The target is a GFA family protein from an unclassified Pseudoalteromonas.

Target sequence: MELHGSCLCGGASYSVSGEVSGFYLCHCHRCQKSTGSAHGAIVFMDAAQLDWMRGEQLLTHYRVDDSRHEKCFCSVCGSSLPLLVEEQGVVMVPAGSVDNGELPQPNAHIFTSRQQGWQQYIALLPTYEEYPPKESK

Starting binder sequence: QYSREELLRLFKIMMNMMYFMGAPDELYKEFKELYEEFLNNPDYDEEEVEKRLDKLMKEFSKNF

Computed backbone of the complex, before any changes:
């Protein structure tokens, strides 16, 4: 399987070749902080090759001291981008960075016990294809 | 109750999660050591490994 992706500004782009070994929607507090959202959406690719087609020099890495947590993002626009974990032979791919390639369905939501109050009922909200109808008096 | 193959898969999923979510270095080391013990010993008691793994997974969860 091959995935292609980029950051918001388009300055960085990549391809990843390998086997999808997992796709999780993680609601833990760290994922909330790291994304500024309800959850992270991460794809793990095993035996994967990560190639930067453009903008490898724009990457910024942040690692939490004394922990395995590392994130990679575009220094210009802040978009999360893939990270090769060489010790594991796995590439972690932010699902939202993918432009082309057929992602499988996520395996699960995890750490939902850490959801904030506003997150609990998101699936019950009204849906609109674009904008909600204008409110009338 | 997991089979040997299911346990080996669970180890890999958990170690990938430790990089994504950020396990403390010492906890990751404990996971990796247990994984290698289990991988290198086909006759390892699967119930014993499962108990040890459950303990580490509970400790991992406390960080998040």
């Amino acid at each position: 399987m091959e995935l292609h992706g980029s950051c918001l500004c388009g300055g960085a782009s990549y391809s990843v070749s390998g086997e999808v070994s997992g796709f999780y929607l993680c609601h833990c507090h760290r994922c909330q902080k790291s994304t500024g959202s309800a959850h992270g959406a991460i794809v793990f690719m095993d035996a994967a090759q990560l190639d930067w087609m453009r903008g490898e020099q724009l990457l910024t890495h942040y690692r939490v001291d004394d922990s395995r947590h590392e994130k990679c993002f575009c220094s210009v626009c802040g978009s999360s981008l893939p990270l090769l974990v060489e010790e594991q032979g796995v590439v972690m791919v932010p699902a939202g960075s993918v432009d082309n390639g057929e992602l499988p369905q996520p395996n699960a939501h995890i750490f939902t016990s850490r959801q904030q109050g506003w997150q609990q009922y998101i699936a019950l909200l009204p849906t609109y294809e674009e904008y909600p109808p204008k409110e009338s008096k | 109750q997991y089979s040997r193959e299911e346990l080996l898969r669970l180890f890999k999923i958990m170690m990938n999660m430790m990089y994504f979510m950020g396990a403390p270095d010492e906890l990751y080391k404990e996971f990796k050591e247990l994984y290698e013990e289990f991988l290198n010993n086909p006759d390892y008691d699967e119930e014993e490994v499962e108990k040890r793994l459950d303990k580490l997974m509970k400790e991992f969860s406390k960080n998040f």

All structures and binding outcomes described here come from computation, and none has been measured.

## Variant 1

Changing binder Lys32 to Leu and Phe64 to Gln reduces predicted binding, so the starting design remains the parent. Leu32 loses the salt bridge to target Glu87. At the binder's C-terminus, Gln64 trades packing against target Cys28 and Arg30 for contact with Phe111. Either substitution could be responsible.

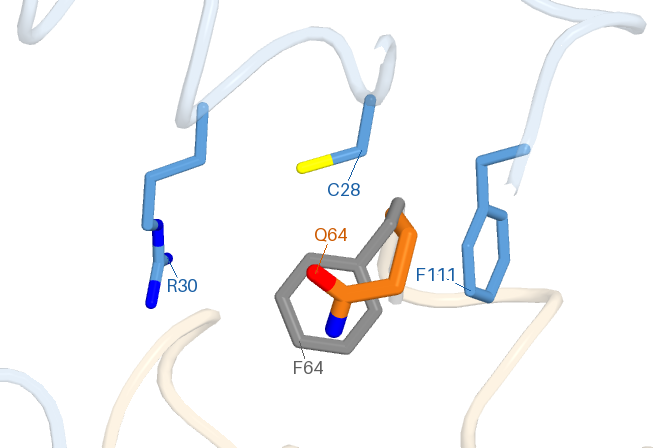
Binder Phe64 to Gln, with the old side chain gray, the new one orange, and target Cys28, Arg30 and Phe111 blue. Each close-up shows one of several predicted models, with close polar atoms joined by dashes; the discussion ignores those that don't recur across predictions.

## Variant 2

With Met17 to Ile and Met21 to Ala in its first helix, the binder scores below the parent. Ile17 keeps target Ile110 but loses Tyr24 and Phe44, while Ala21 only grazes target Cys26, Cys28 and Phe111, where methionine rested. Thinner hydrophobic packing is a plausible cause.

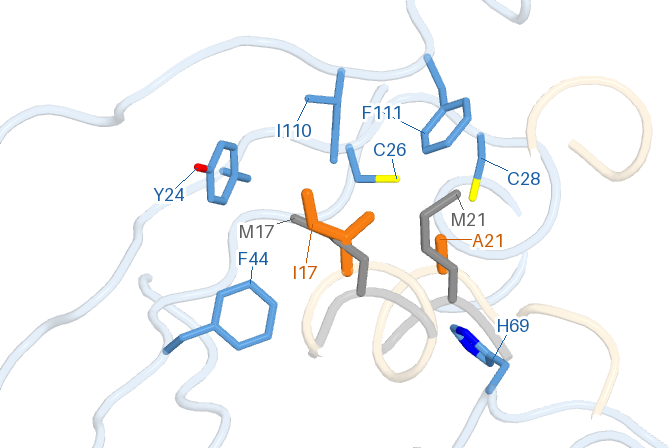
Binder Met17 to Ile and Met21 to Ala, with target Tyr24, Cys26, Cys28, Phe44, Ile110 and Phe111.

## Variant 3

Binder Phe20 to Asn and Gly22 to Glu make predicted binding far weaker. In the parent, Phe20 lies against target Cys26, Cys31, Ile42, Phe44 and Met92, and the backbone of loop residue Gly22 hydrogen-bonds to target Arg30. The variant cannot be placed reliably, so disruption at either site is only an inference.

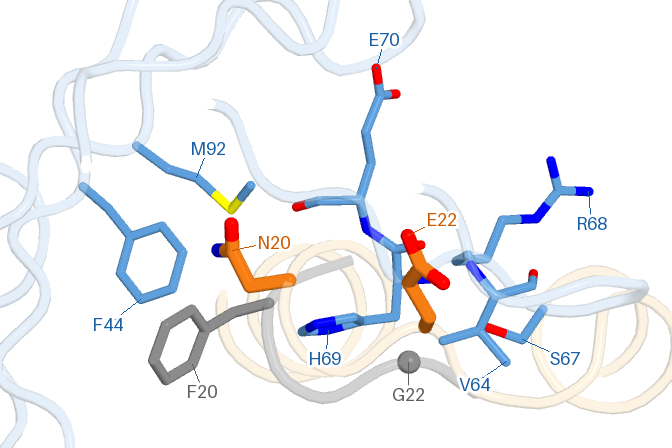
Binder Phe20 to Asn and Gly22 to Glu, laid onto the parent's pose, with target Phe44, Ser67, Arg68, His69 and Met92.

## Variant 4

Pairing Met15 to Glu with Met21 to Ala gives a binder that ranks lower than the parent. Glu15 gains a hydrogen bond to target Gln88, but Ala21 gives up the packing on target Cys26, Cys28 and Phe111 and the backbone hydrogen bond to Arg30. The gains, which include a salt bridge from binder Lys12 to target Asp46, apparently do not compensate.

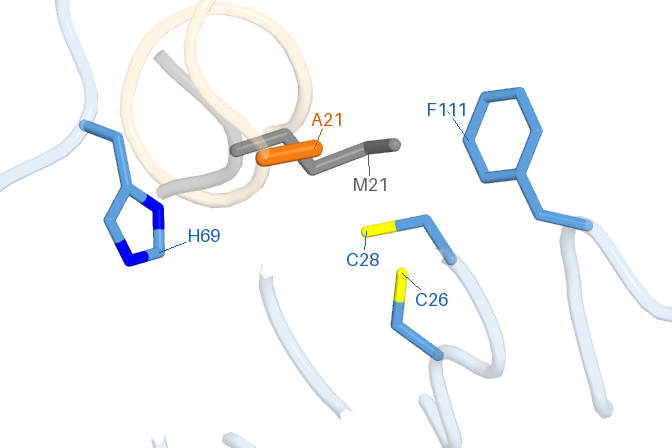
Binder Met21 to Ala, with target Cys26, Cys28, His69 and Phe111.

## Variant 5

A binder carrying Tyr19 to Trp, Met21 to Tyr and Phe64 to Glu is predicted to bind far worse. No dependable complex emerges. Larger rings may crowd the surfaces that Tyr19 met around target Val85 and Met21 met around target Cys26, though the loss of the terminal phenylalanine could also matter.

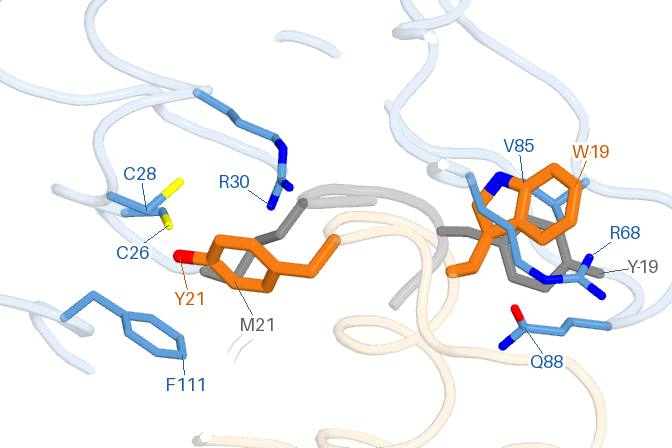
Binder Tyr19 to Trp and Met21 to Tyr, with target Cys26, Cys28, Arg68, Val85, Gln88 and Phe111.

## Variant 6

Binder Tyr19 to Leu and Phe20 to Gln improve predicted binding, and this variant becomes the parent. Leu19 drops tyrosine's contacts with target Arg68, Glu87 and Gln88 and sits against Val85 and Met92, nonpolar partners that should suit an aliphatic side chain. Gln20 covers less of the target than phenylalanine did but retains Ile42, Phe44 and the backbone hydrogen bond to His69.

Elsewhere, binder Lys12 pairs with target Asp46, and the binder's Gly22 backbone bonds to target Ser67. The helix may seat more comfortably, but neither substitution can be credited alone.

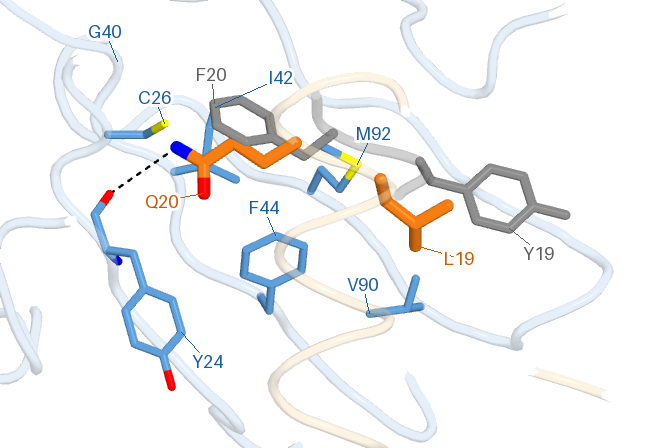
Binder Tyr19 to Leu and Phe20 to Gln, with target Tyr24, Cys26, Ile42, Phe44 and Met92.

## Variant 7

With Lys12 to Met, Met21 to Phe and Asp25 to Thr, the binder scores far below the new parent. The substitutions remove the charges that paired Lys12 with target Asp46 and Asp25 with target Arg63 and Arg68, and replace a flexible chain at position 21 with a rigid ring. Its placement is too uncertain to assign new contacts.

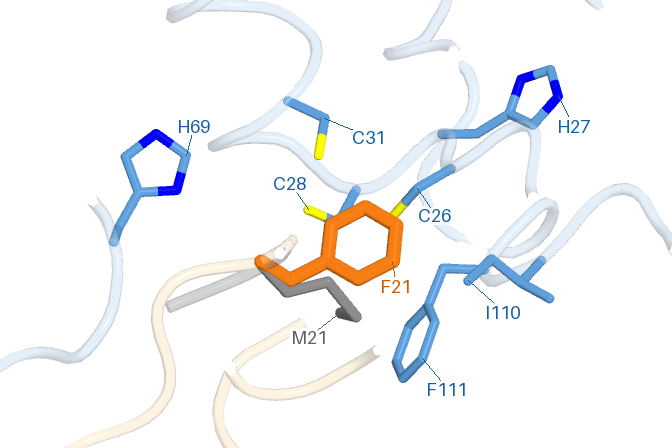
Binder Met21 to Phe, laid onto the parent's pose, with target Cys26, Cys28, His69 and Phe111.

## Variant 8

Binder Lys12 to Gln with Met21 to Phe greatly reduces predicted binding. Again there is no trustworthy pose, this time with Asp25 intact. Together with variants 5 and 7, this suggests that an aromatic ring fits poorly beside target Cys26, Cys28 and Phe111, although losing the Lys12 salt bridge may contribute.

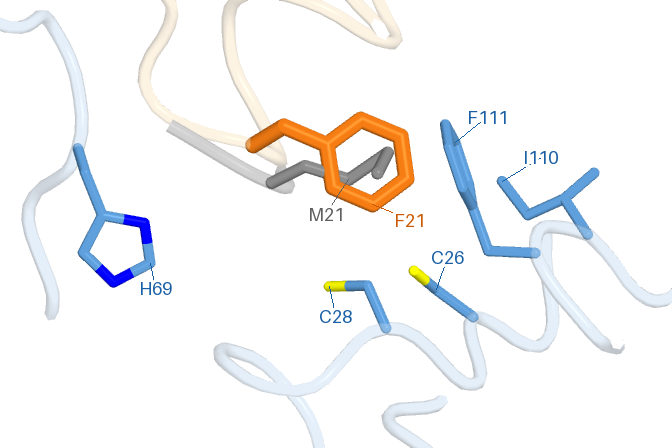
Binder Met21 to Phe, with target Cys26, Cys28, His69, Ile110 and Phe111.

## Variant 9

Ile13 to Glu, Met21 to Ala and Phe64 to Gln yield a binder that ranks higher and is carried forward as the parent. Glu13 largely releases target Tyr24. Ala21 loses the target cysteines but keeps Phe111 and the backbone bond to Arg30. Gln64 replaces packing on target Cys28 and Arg30 with a hydrogen bond to Arg30 and contact with Phe111.

Binder Asn63 also bonds to Arg30 through its backbone, binder Asn16 bonds to target Ser21, and binder Gln20 reaches target Cys26. These additions may outweigh the lost packing. Ala21 and Gln64 each appeared earlier in lower-ranking variants, so their value may depend on the surrounding sequence.

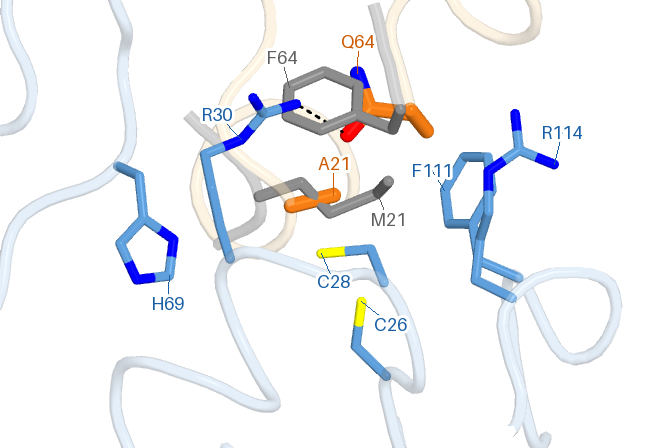
Binder Met21 to Ala and Phe64 to Gln, with target Cys26, Cys28, Arg30, Phe111 and Arg114.

## Variant 10

After binder Gln20 to Ser and Ala23 to Val, predicted binding is much weaker. Ser20 keeps target Phe44 but loses Cys26, Ile42 and the hydrogen bonds to His69 and the Tyr24 backbone. Val23 preserves the backbone bond to target Arg68 and adds packing there, while binder Asp25 loses its salt bridge to that arginine. Serine may be too short, and valine may disturb the loop.

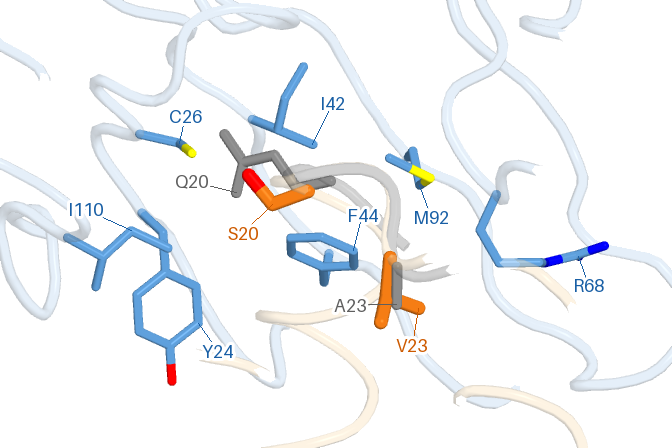
Binder Gln20 to Ser and Ala23 to Val, with target Tyr24, Cys26, Ile42, Phe44 and Arg68.

## Variant 11

Binder Asp25 to Val and Lys55 to Glu leave predicted binding about unchanged, and the parent is retained. Val25 loses the salt bridges to target Arg63 and Arg68 but keeps the backbone bond to Asp66 and packing against Asp66 and Ser67. Relief of charge repulsion with Asp66 may offset the loss. Binder position 55 makes no lasting contact in either form.

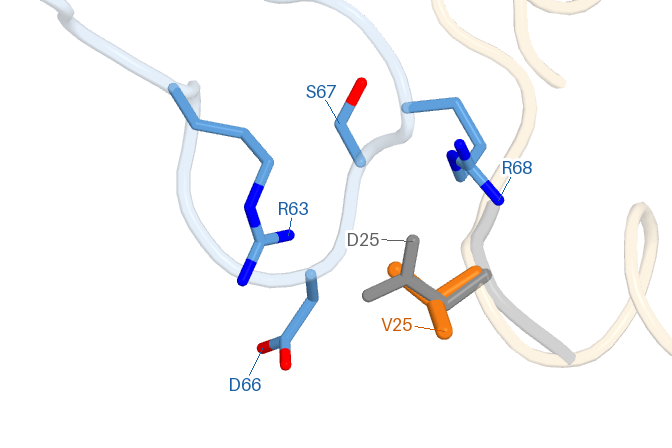
Binder Asp25 to Val, with target Arg63, Asp66, Ser67 and Arg68.

## Variant 12

The binder with Leu19 to Ile, Gly22 to Ser and Phe60 to Ile ranks far lower than the parent. Ile19 still meets target Val85 and Met92, but Ile60 scarcely reaches target Phe111, the former partner of Phe60. Ser22 gains a hydrogen bond to target His69 and loses the one to Ser67. Binder Ala21, Asn63 and Gln64 all lose their bonds to target Arg30, suggesting that the network around this arginine matters.

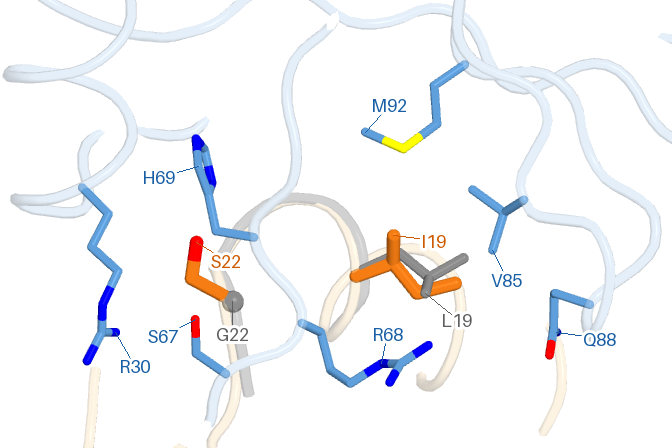
Binder Leu19 to Ile and Gly22 to Ser, with target Arg30, Ser67, His69, Val85 and Met92.

## Variant 13

With Asn16 to Arg and Ser61 to Ala, the binder scores about level with the parent, which stays. Arg16 retains target Ser21 and Phe44 and adds a salt bridge to Asp46, while Ala61 gains a backbone bond to target Arg114. Binder Met17 loses target Tyr24, which may cancel these gains.

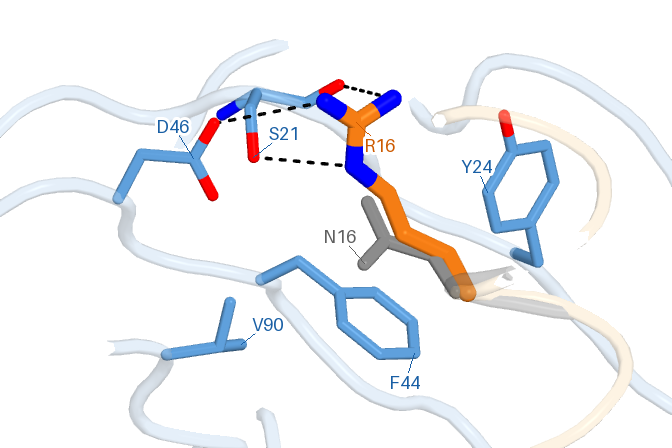
Binder Asn16 to Arg, with target Ser21, Tyr24, Phe44 and Asp46.

## Variant 14

Gly22 to His, Ala23 to Glu and Pro24 to Ala, all in the binder's loop, sharply reduce predicted binding. Glu23 finds a salt bridge with target Arg114, but the loop's backbone bonds to target Arg30, Ser67 and Arg68 disappear. Position 24 makes little contact before or after. Replacing glycine and proline probably alters the loop shape that supports those bonds.

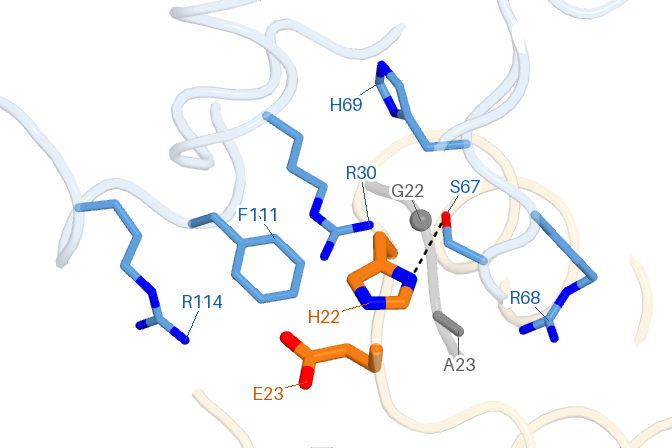
Binder Gly22 to His and Ala23 to Glu, with target Arg30, Ser67, Arg68 and Arg114.

## Variant 15

Asn16 to Arg combined with Phe60 to Asn gives a binder predicted to bind worse than the parent. Arg16 makes the same contacts as in variant 13, whereas Asn60 loses target Phe111 and binder Asn63 loses its bond to target Arg30. Since arginine was tolerated before, removing the Phe60 ring is the likelier cause.

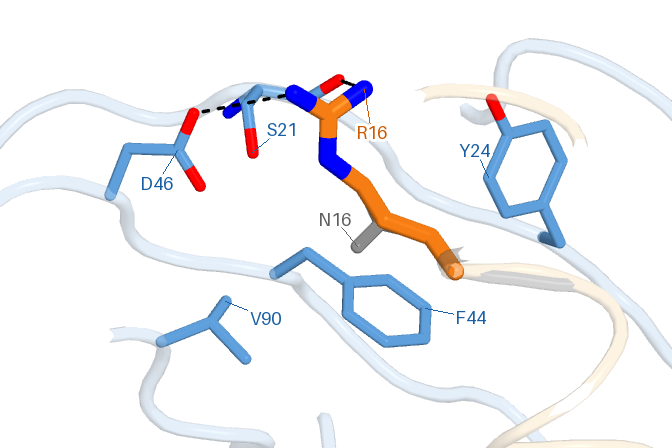
Binder Asn16 to Arg, with target Ser21, Phe44, Asp46 and Val90.

## Variant 16

Ser61 to Trp and Asn63 to Trp, in the binder's third helix, weaken predicted binding. Ser61 only brushed the target, and Trp61 finds no stable partner. Trp63 leans on target Arg30 in place of the earlier backbone bond. Binder Gly22 and Asp25 lose backbone bonds to target Ser67 and Asp66, respectively, so the added bulk may shift the binder.

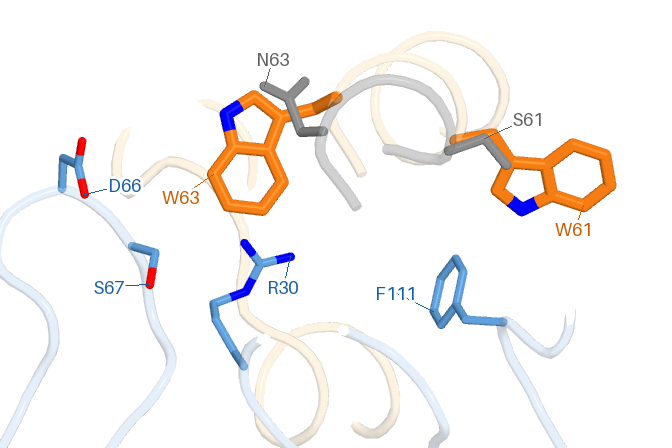
Binder Ser61 to Trp and Asn63 to Trp, with target Arg30, Asp66, Ser67 and Phe111.

## Variant 17

Carrying Glu13 to Phe, Ser61 to Tyr and Gln64 to Asn, the binder scores below the parent. Phe13 and Tyr61 turn glancing contacts into packing on target Tyr24 and Phe111, respectively, and Asn64 keeps glutamine's partners. Hydrogen bonds from binder Asn16 to target Ser21 and from binder Asn63 to target Arg30 are lost. These mixed changes do not clearly explain the result.

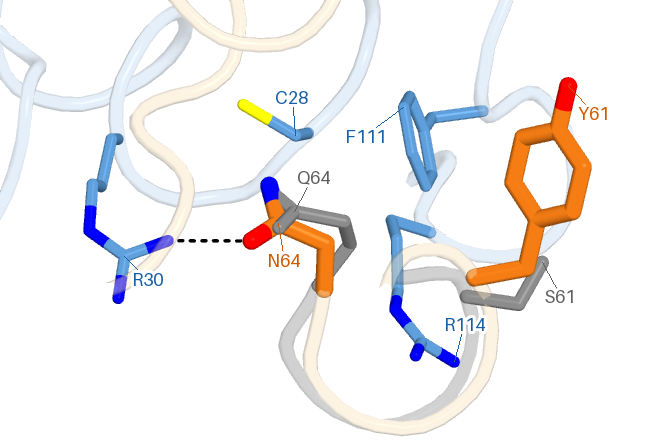
Binder Ser61 to Tyr and Gln64 to Asn, with target Cys28, Arg30, Phe111 and Arg114.

## Final design

Variant 9 is the best overall and is predicted to bind far better than the starting design. It carries Ile13 to Glu, Tyr19 to Leu, Phe20 to Gln, Met21 to Ala and Phe64 to Gln, and its interface is modelled with confidence.

Final binder sequence: QYSREELLRLFKEMMNMMLQAGAPDELYKEFKELYEEFLNNPDYDEEEVEKRLDKLMKEFSKNQ

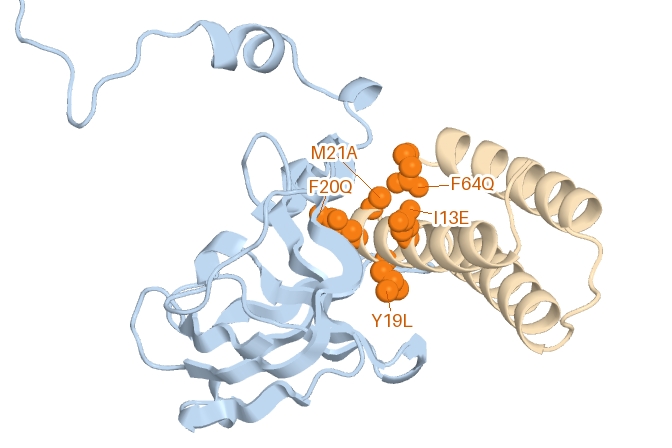
The final complex, with the target pale blue, the binder pale orange and the side chains that differ from the start as orange spheres.

## What the predictions favor

On the binder's first helix, the predictions favor moderately sized side chains: Met17 against target Tyr24 and Ile110, and aliphatic Leu19 against target Val85 and Met92. Binder position 20 appears to need enough length to reach target Ile42 and Phe44, and glutamine also bonds to the target's Tyr24 backbone. Position 21 accepts methionine or, in the final combination, alanine. Every variant with an aromatic residue there ranks far lower, though each has other substitutions too.

In the binder's loop, the predictions favor small Gly22 and Ala23, whose backbones bond to target Arg30, Ser67 and Arg68. At the binder's C-terminal end, they favor aromatic Phe60 against target Phe111, with Asn63 and Gln64 hydrogen-bonding to target Arg30. Salt bridges at binder positions 16 and 25 seem less decisive, since variants that add or remove them can score about level with the parent. The changes to avoid are rings at position 21, a short side chain at 20, larger residues at 22 and 23, loss of the ring at 60, and bulky residues at 61 and 63.